Side-chain edits to a minibinder against Desulfomonile tiedjei cytidine deaminase

The binder covered a surface of Desulfomonile tiedjei cytidine deaminase made up of several loops and the ends of short helices, where exposed hydrophobic side chains lay among open backbone groups. The starting design, a 63-residue minibinder, laid two helices across it. All structures and effects on binding were predictions drawn from computer models of the interface, and none was measured.

Target sequence: MNIDRLISAALQVRDNASVPLSRFRVGAAVLTTDGEIFEGCNTECLIPALGVCAERNAVNHALIHGSRSFIAVAVVSDLYAPLLPCGTCLQYLQEFARLEGRDILIVAEGRSGERIVTSVDELFKGGFPPDTSVKEIQESFSWTVD

Starting binder sequence: DEEEVERAYNRYMAAQLVQYEAVLGYYERYLLDESPEGYEALLRQYRQQMRAYERLKRKIERR

Structure prediction before any mutation:
């Protein structure tokens, strides 16, 4: 796994952030189990509920190309220090990690060059959906890796 | 320049409040309807999200 390539992809896409409310840019890139990289940046709307974070946009980018099994997510921003995903993005990532049975690495890099390497399981303790619900979803929807 | 970045970050955080409110609202409804199975683990995760939301809300109100 080449973390530098993933961070570089996140940095490049950050420049495209659509941030009329905050002017704060975040870039993200997800590495799939197929070895592909999908980028996303934060996209804000005047109605904040319609905004989407960079991490979710990167995952959604991968999803529309048929990939939902992830190895790692890189996050970069305008901050000097590394920015970790917020709780709502962790909630989204955890669902895929649990349905696919694979933890997702998180690499956050600040403008300082400092990196934090961690994972969804390390950052987000909890059980929603419960294990039985995960199994029911997998069985009911014929969950596949496509 | 770093002060401008910090103000931008604060606006970014403020925009996230509504996302947290949506997540918390779903947990609260789900906890009312959920059978006892998995309740403690779900409650633990709800508390984690609530704590993150409360910290964010306090930072915004103090600034």
């Amino acid at each position: 796994m080449n973390i530098d390539r993933l961070i570089s992809a996140a940095l490049q896409v950050r420049d495209n952030a659509s941030v009329p409310l905050s002017r704060f840019r975040v870039g993200a890139a997800v590495l799939t189990t197929d070895g592909e990289i999908f980028e996303g940046c934060n996209t804000e709307c005047l109605i904040p509920a319609l905004g989407v974070c960079a991490e979710r946009n990167a995952v959604n980018h991968a999803l529309i190309h048929g990939s939902r099994s992830f190895i790692a997510v890189a996050v970069v921003s305008d901050l000097y220090a590394p920015l970790l995903p917020c709780g709502t993005c962790l909630q989204y990532l955890q669902e895929f990690a649990r349905l696919e049975g694979r933890d997702i690495l998180i690499v956050a890099e600040g403008r300082s060059g400092e990196r934090i390497v961690t994972s969804v399981d390390e950052l987000f303790k909890g059980g929603f959906p419960p294990d039985t619900s995960v199994k029911e979803i997998q069985e009911s929807f014929s969950w596949t890796v496509d | 320049d770093e002060e401008e970045v910090e103000r931008a970050y604060n606006r970014y955080m403020a925009a996230q409040l509504v996302q947290y409110e949506a997540v918390l609202g779903y947990y609260e409804r789900y906890l009312l309807d959920e059978s006892p199975e998995g309740y403690e683990a779900l409650l633990r995760q709800y508390r984690q999200q609530m704590r993150a939301y409360e910290r964010l809300k306090r930072k915004i109100e103090r600034r």

Each step edited the binder's working design, meaning the best one so far, and was compared with it.

The first step, A8F, enlarged a first-helix alanine that rested on target Phe24. Predicted affinity was essentially unchanged, and the edit was not kept. The new ring also reached target Arg23, but binder Arg11 lost a hydrogen bond to the backbone of target Ser22, so gains and losses may have cancelled.

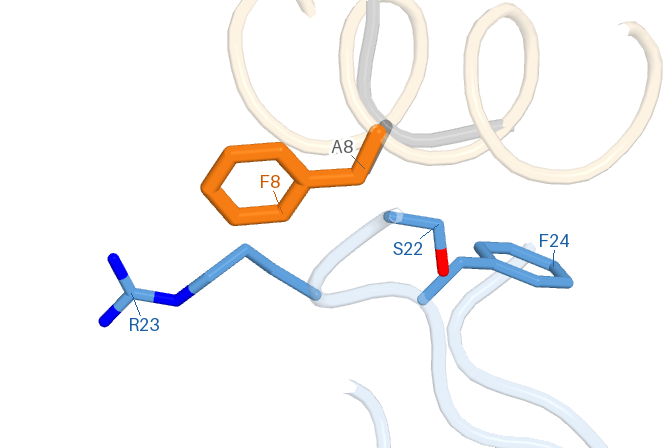
A8F beside target Ser22, Arg23 and Phe24, with the old side chain in gray, the new one in orange and target residues in blue. The close-ups each come from a single predicted structure, whose polar contacts are dashed; the text goes by what most predictions agree on, which may be fewer bonds.

Next came Y9V with V18A. Tyr9 had packed against target Phe24, Leu79 and Leu83, and Val18 against target Pro48 and Ala49. The pair was predicted to weaken binding greatly and was discarded. Val9 fell short of Leu83, Ala18 only grazed its partners, and binder Glu2 and Val5 lost their contacts. Shrinking both side chains probably left hydrophobic surface uncovered, though their shares could not be separated.

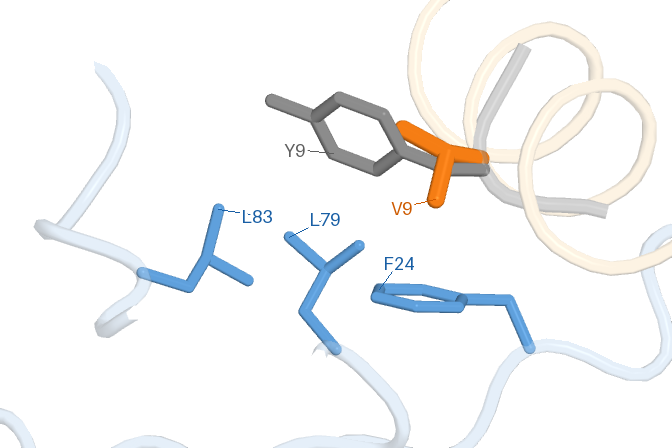
Y9V with target Phe24, Leu79 and Leu83.

Y12Q replaced a tyrosine lying on target Phe24 and Val26. The predicted effect was neutral, and Tyr12 stayed. Glutamine still met Phe24 but not Val26, suggesting that neither the ring nor the Val26 contact was essential.

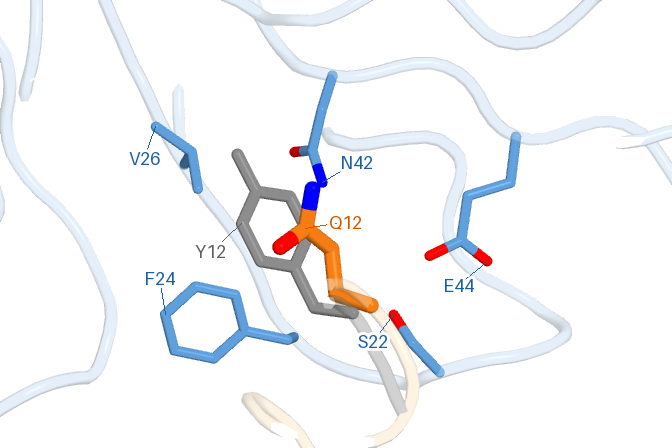
Y12Q near target Phe24, Val26, Asn42 and Glu44.

A8V and Y30F were then combined, at residues touching target Phe24 and Phe128, respectively. This variant was expected to be a much weaker binder and was set aside. Val8 met Arg23 and Phe24, and Phe30 remained on Phe128, so the contacts did not explain the loss. Valine's branching, which suits helices poorly, or the missing tyrosine hydroxyl might have mattered.

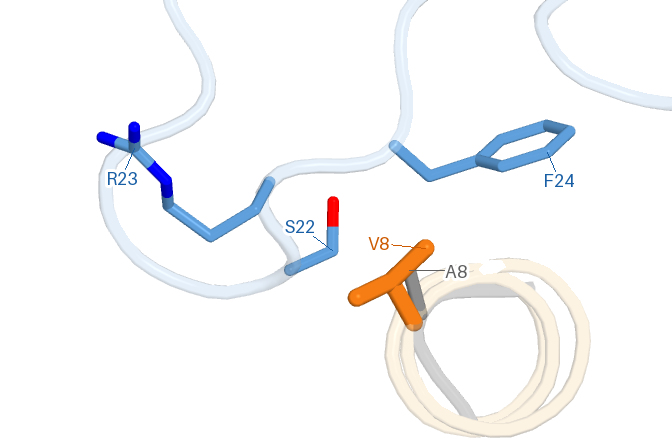
A8V with target Ser22, Arg23 and Phe24.

A15F placed a ring where alanine had only brushed target Pro48. Predicted affinity hardly moved, and the working design stood. Phe15 lay against target Leu21, Glu44 and Pro48, while binder Gln19 lost its hydrogen bond to the backbone of target Gly51. There was evidently room here, but filling it was not sufficient in this pose.

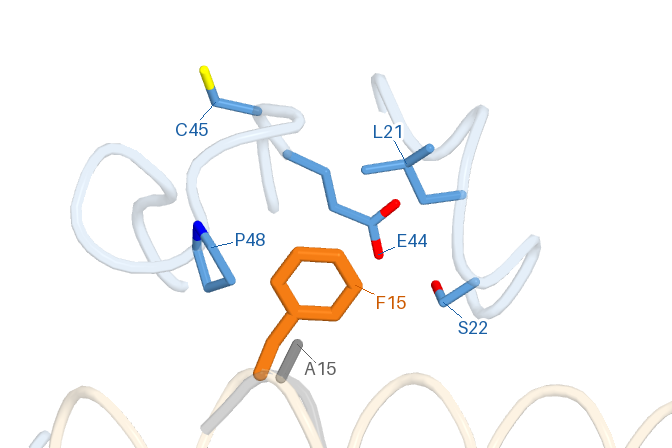
A15F among target Leu21, Glu44, Cys45 and Pro48.

The following step paired Y12E with Y20M. Tyr12 had covered target Phe24 and Val26; Tyr20 had packed on target Gly87 and Thr88 and hydrogen-bonded to the Gly87 backbone. The edits were predicted to destabilize the complex severely and were dropped. The binder could no longer be placed reliably, leaving no contacts to interpret. Since glutamine had been tolerated at position 12, plausible causes were a negative charge near target Glu44, the loss of Tyr20, or both.

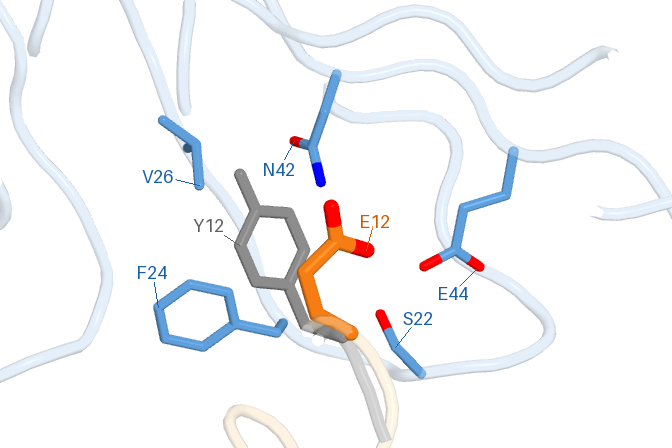
Y12E near target Phe24, Val26, Asn42 and Glu44.

Y27Q and Q45R altered both helices. Tyr27 had touched target Gln91 and Phe128, hydrogen-bonding to the former. Gln45 had packed on target Phe124, Gly126 and Phe128 and bonded to target Gln94 and the Phe128 backbone. Predicted affinity fell sharply, and neither edit was retained. The binder shifted, Gln27 found no lasting partner, and Arg45 moved to target Leu90 and the Pro85 backbone. Losing the hold on Phe128 from both positions was a likely cause.

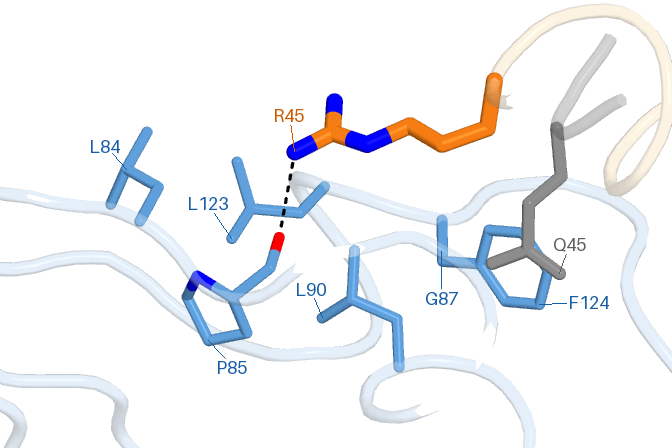
Q45R near target Pro85, Leu90, Leu123 and Phe124, with the old binder superimposed on the new pose.

A15R was then tried with Q49Y. Ala15 had made only glancing contact with target Pro48, whereas Gln49 had packed on target Gly87 and Phe124 and hydrogen-bonded to target Gln91 and the Gly87 backbone. Together they were predicted to strengthen binding greatly, and the variant became the working design. Arg15 lay along target Leu21 and Pro48 and bonded to the backbone of target Cys45, while Tyr49 packed on target Cys86. The pose shifted, bringing binder Ser35 onto target Phe128 and binder Gly38 to the target Gly126 backbone. Arginine can cover hydrophobic surface with its stem and donate hydrogen bonds from its tip, which may have suited this loop, but neither edit could be credited alone.

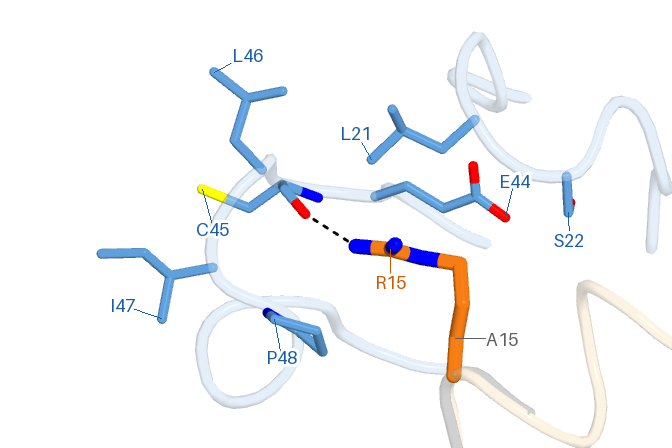
A15R with target Leu21, Glu44, Cys45 and Pro48.

Y20V and G38V followed. Tyr20 had sat on target Gly87 and Thr88, bonded to the Gly87 backbone, and Gly38 had shared a backbone hydrogen bond with target Gly126. The predicted effect was strongly negative, so both were rejected. Val20 scarcely reached Thr88, Val38 pressed on target Phe124 and Gly127, and binder Ser35 and Ala41 lost their packing. Valine may have been too short at the first site, too bulky at the second, or both.

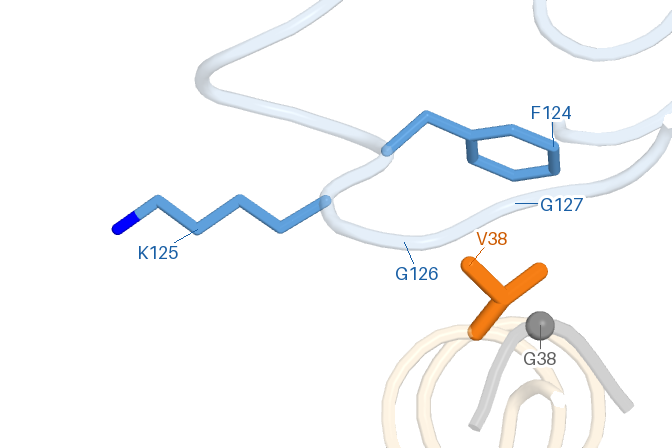
G38V against target Phe124, Lys125, Gly126 and Gly127.

Y27F removed the hydroxyl from a tyrosine that packed on target Gln91 and Phe128 and hydrogen-bonded to Gln91 and the Phe128 backbone. The result was expected to be a stronger binder and was carried forward. Phe27 kept only its packing on Phe128, while binder Gln19 regained a bond to the target Pro48 backbone. The hydroxyl's bonds may not have repaid the cost of taking it out of water, or its removal may have let the helix settle better.

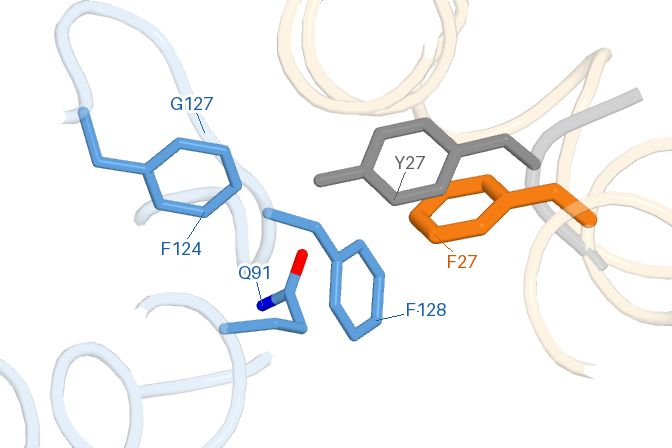
Y27F with target Gln91, Phe124, Gly127 and Phe128.

R44K exchanged positive side chains at a second-helix position that just skimmed target Lys125. Predicted affinity dropped steeply, and Arg44 was kept. Lys44 had no consistent target contact, binder Gln19 lost its bonds to the target Pro48 and Gly51 backbones, and binder Ser35 left target Phe128. The local contacts did not account for so large an effect, which may have been indirect.

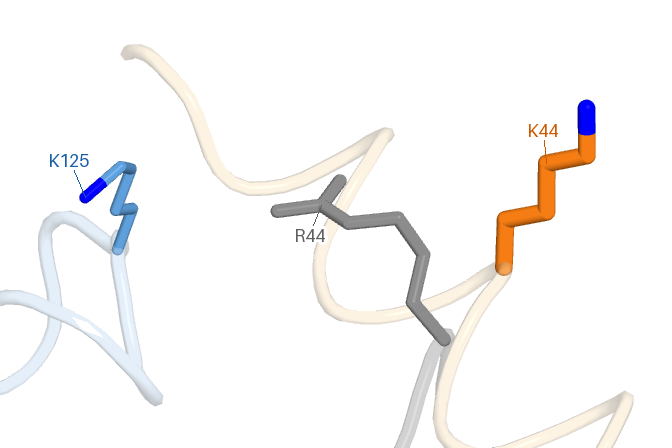
R44K beside target Lys125.

L31F and A41N enlarged residues resting on target Phe128 and Phe124, respectively. They were predicted to destabilize the complex considerably and were not adopted. Both kept their partners, and Asn41 added a hydrogen bond to the target Lys125 backbone, but binder Ser35 lost Phe128 and binder Gln19 lost its bond to target Pro48. Crowding or asparagine's poor fit in helices could have outweighed the new bond.

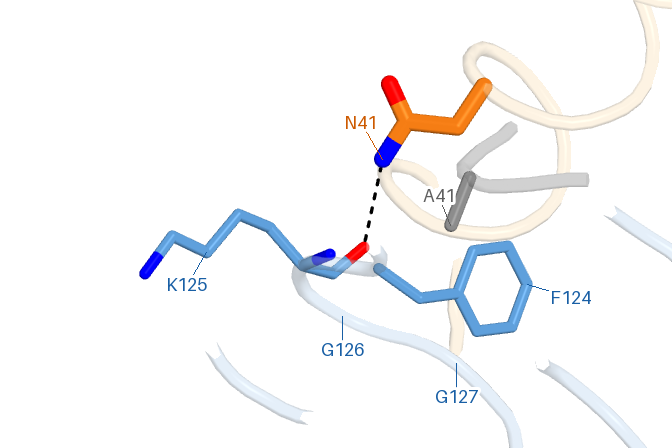
A41N with target Phe124, Lys125, Gly126 and Gly127.

V5A trimmed a valine lying against target Asp78 and Leu79. No appreciable change in binding was predicted, and Val5 remained. Alanine touched only Asp78, and binder Glu2 traded its salt bridge with target Arg111 for packing on target Tyr80. This end of the helix appeared forgiving.

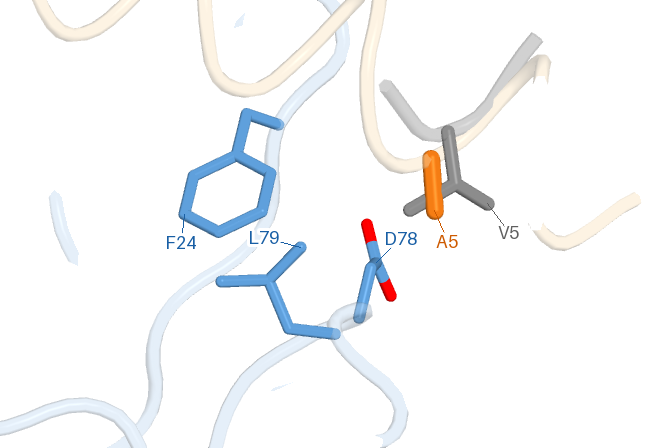
V5A near target Phe24, Asp78 and Leu79.

E2Y was combined with L42Y. Glu2 had formed the salt bridge to target Arg111, and Leu42 had packed on target Gly87 and Phe124. Predicted affinity held about level, leaving the working design in place. Tyr2 lay on target Tyr80, while Tyr42 kept leucine's partners, reached target Gln91 and hydrogen-bonded to target Thr88. These gains may have been offset by the lost salt bridge and by binder Tyr20 leaving Thr88.

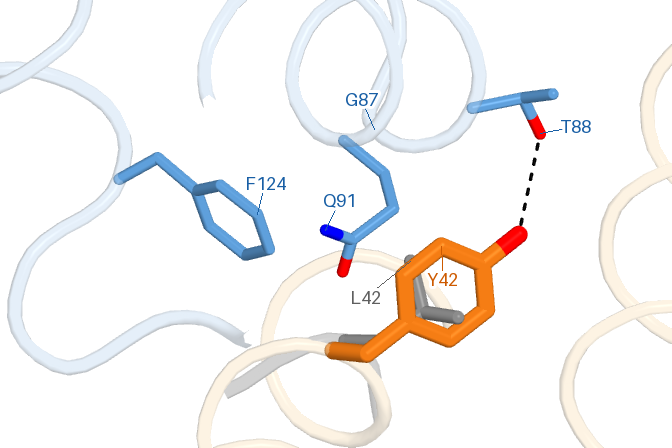
L42Y among target Gly87, Thr88, Gln91 and Phe124.

E2Q and R15A changed the Arg111 salt-bridge partner and the arginine that touched target Leu21, Pro48 and the Cys45 backbone. The pair was predicted to weaken binding markedly and was discarded. Gln2 held no regular contact, and Ala15 was almost out of reach of Leu21 and Pro48. Because the salt bridge had been lost before without evident harm, the gap at position 15 was the likelier cause, although it was not tested alone.

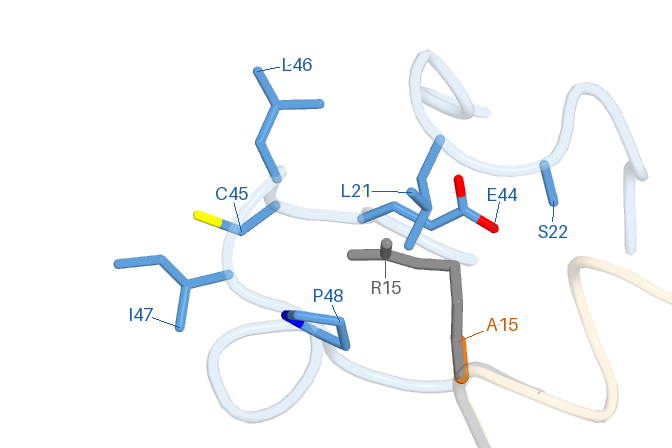
R15A with target Leu21, Glu44, Cys45 and Pro48.

R15I put a branched hydrophobic residue in place of the same arginine, with its Leu21 and Pro48 packing and Cys45 bond. The variant was expected to bind about equally well, and Arg15 was retained. Isoleucine packed on target Leu21, Glu44 and Pro48 without the hydrogen bond. In this pose, covering the patch seemed to matter more than carrying a charge.

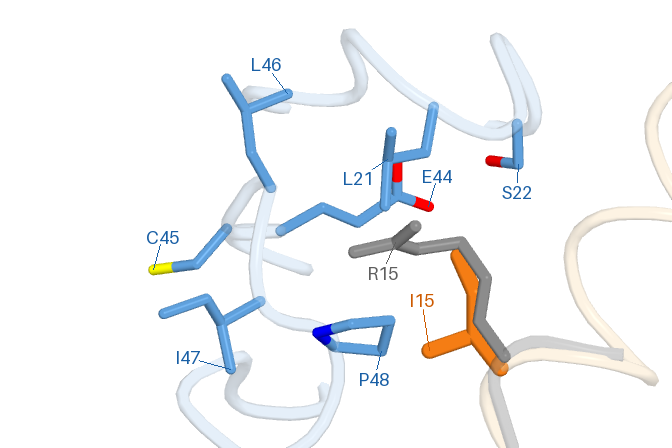
R15I with target Leu21, Glu44, Cys45 and Pro48.

The best design overall carried A15R, Y27F and Q49Y. Its interface was modelled with confidence, and it was expected to be a much stronger binder than the starting design.

Final binder sequence: DEEEVERAYNRYMARQLVQYEAVLGYFERYLLDESPEGYEALLRQYRQYMRAYERLKRKIERR

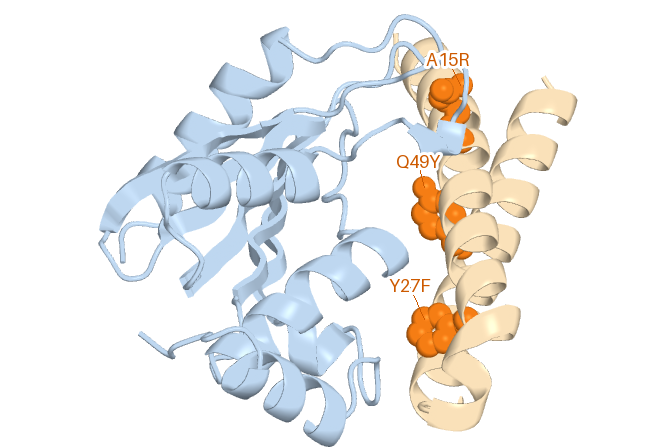
The whole final complex, with the target in pale blue, the binder in pale orange and side chains differing from the start as orange spheres.

The predictions favored a binder that covered the target's exposed hydrophobic patches and bonded to the backbone between them. On the first helix, this meant a large side chain such as Tyr9 over target Phe24, Leu79 and Leu83, arginine or isoleucine at position 15 over target Leu21 and Pro48, and Val18 and Gln19 beside Pro48. Tyr20 served target Gly87 and Thr88, and phenylalanine was preferred to tyrosine at position 27 against target Phe128. On the second helix, the favored arrangement had small residues at 38 and 41, Leu42 and Gln45 on target Phe124, Arg44 rather than lysine, and Tyr49 on target Cys86. Positions 2, 5 and 42 tolerated some change, as did 8 and 12 in the starting pose.

The predictions argued against shrinking positions 9, 15, 18 and 20, removing the ring at 27, placing a negative charge at 12 or valine at 8, and crowding the target loop from Phe124 to Phe128. These warnings came from paired edits and were therefore tentative for any single position. Added contacts or hydrogen bonds were not in themselves enough to raise predicted affinity.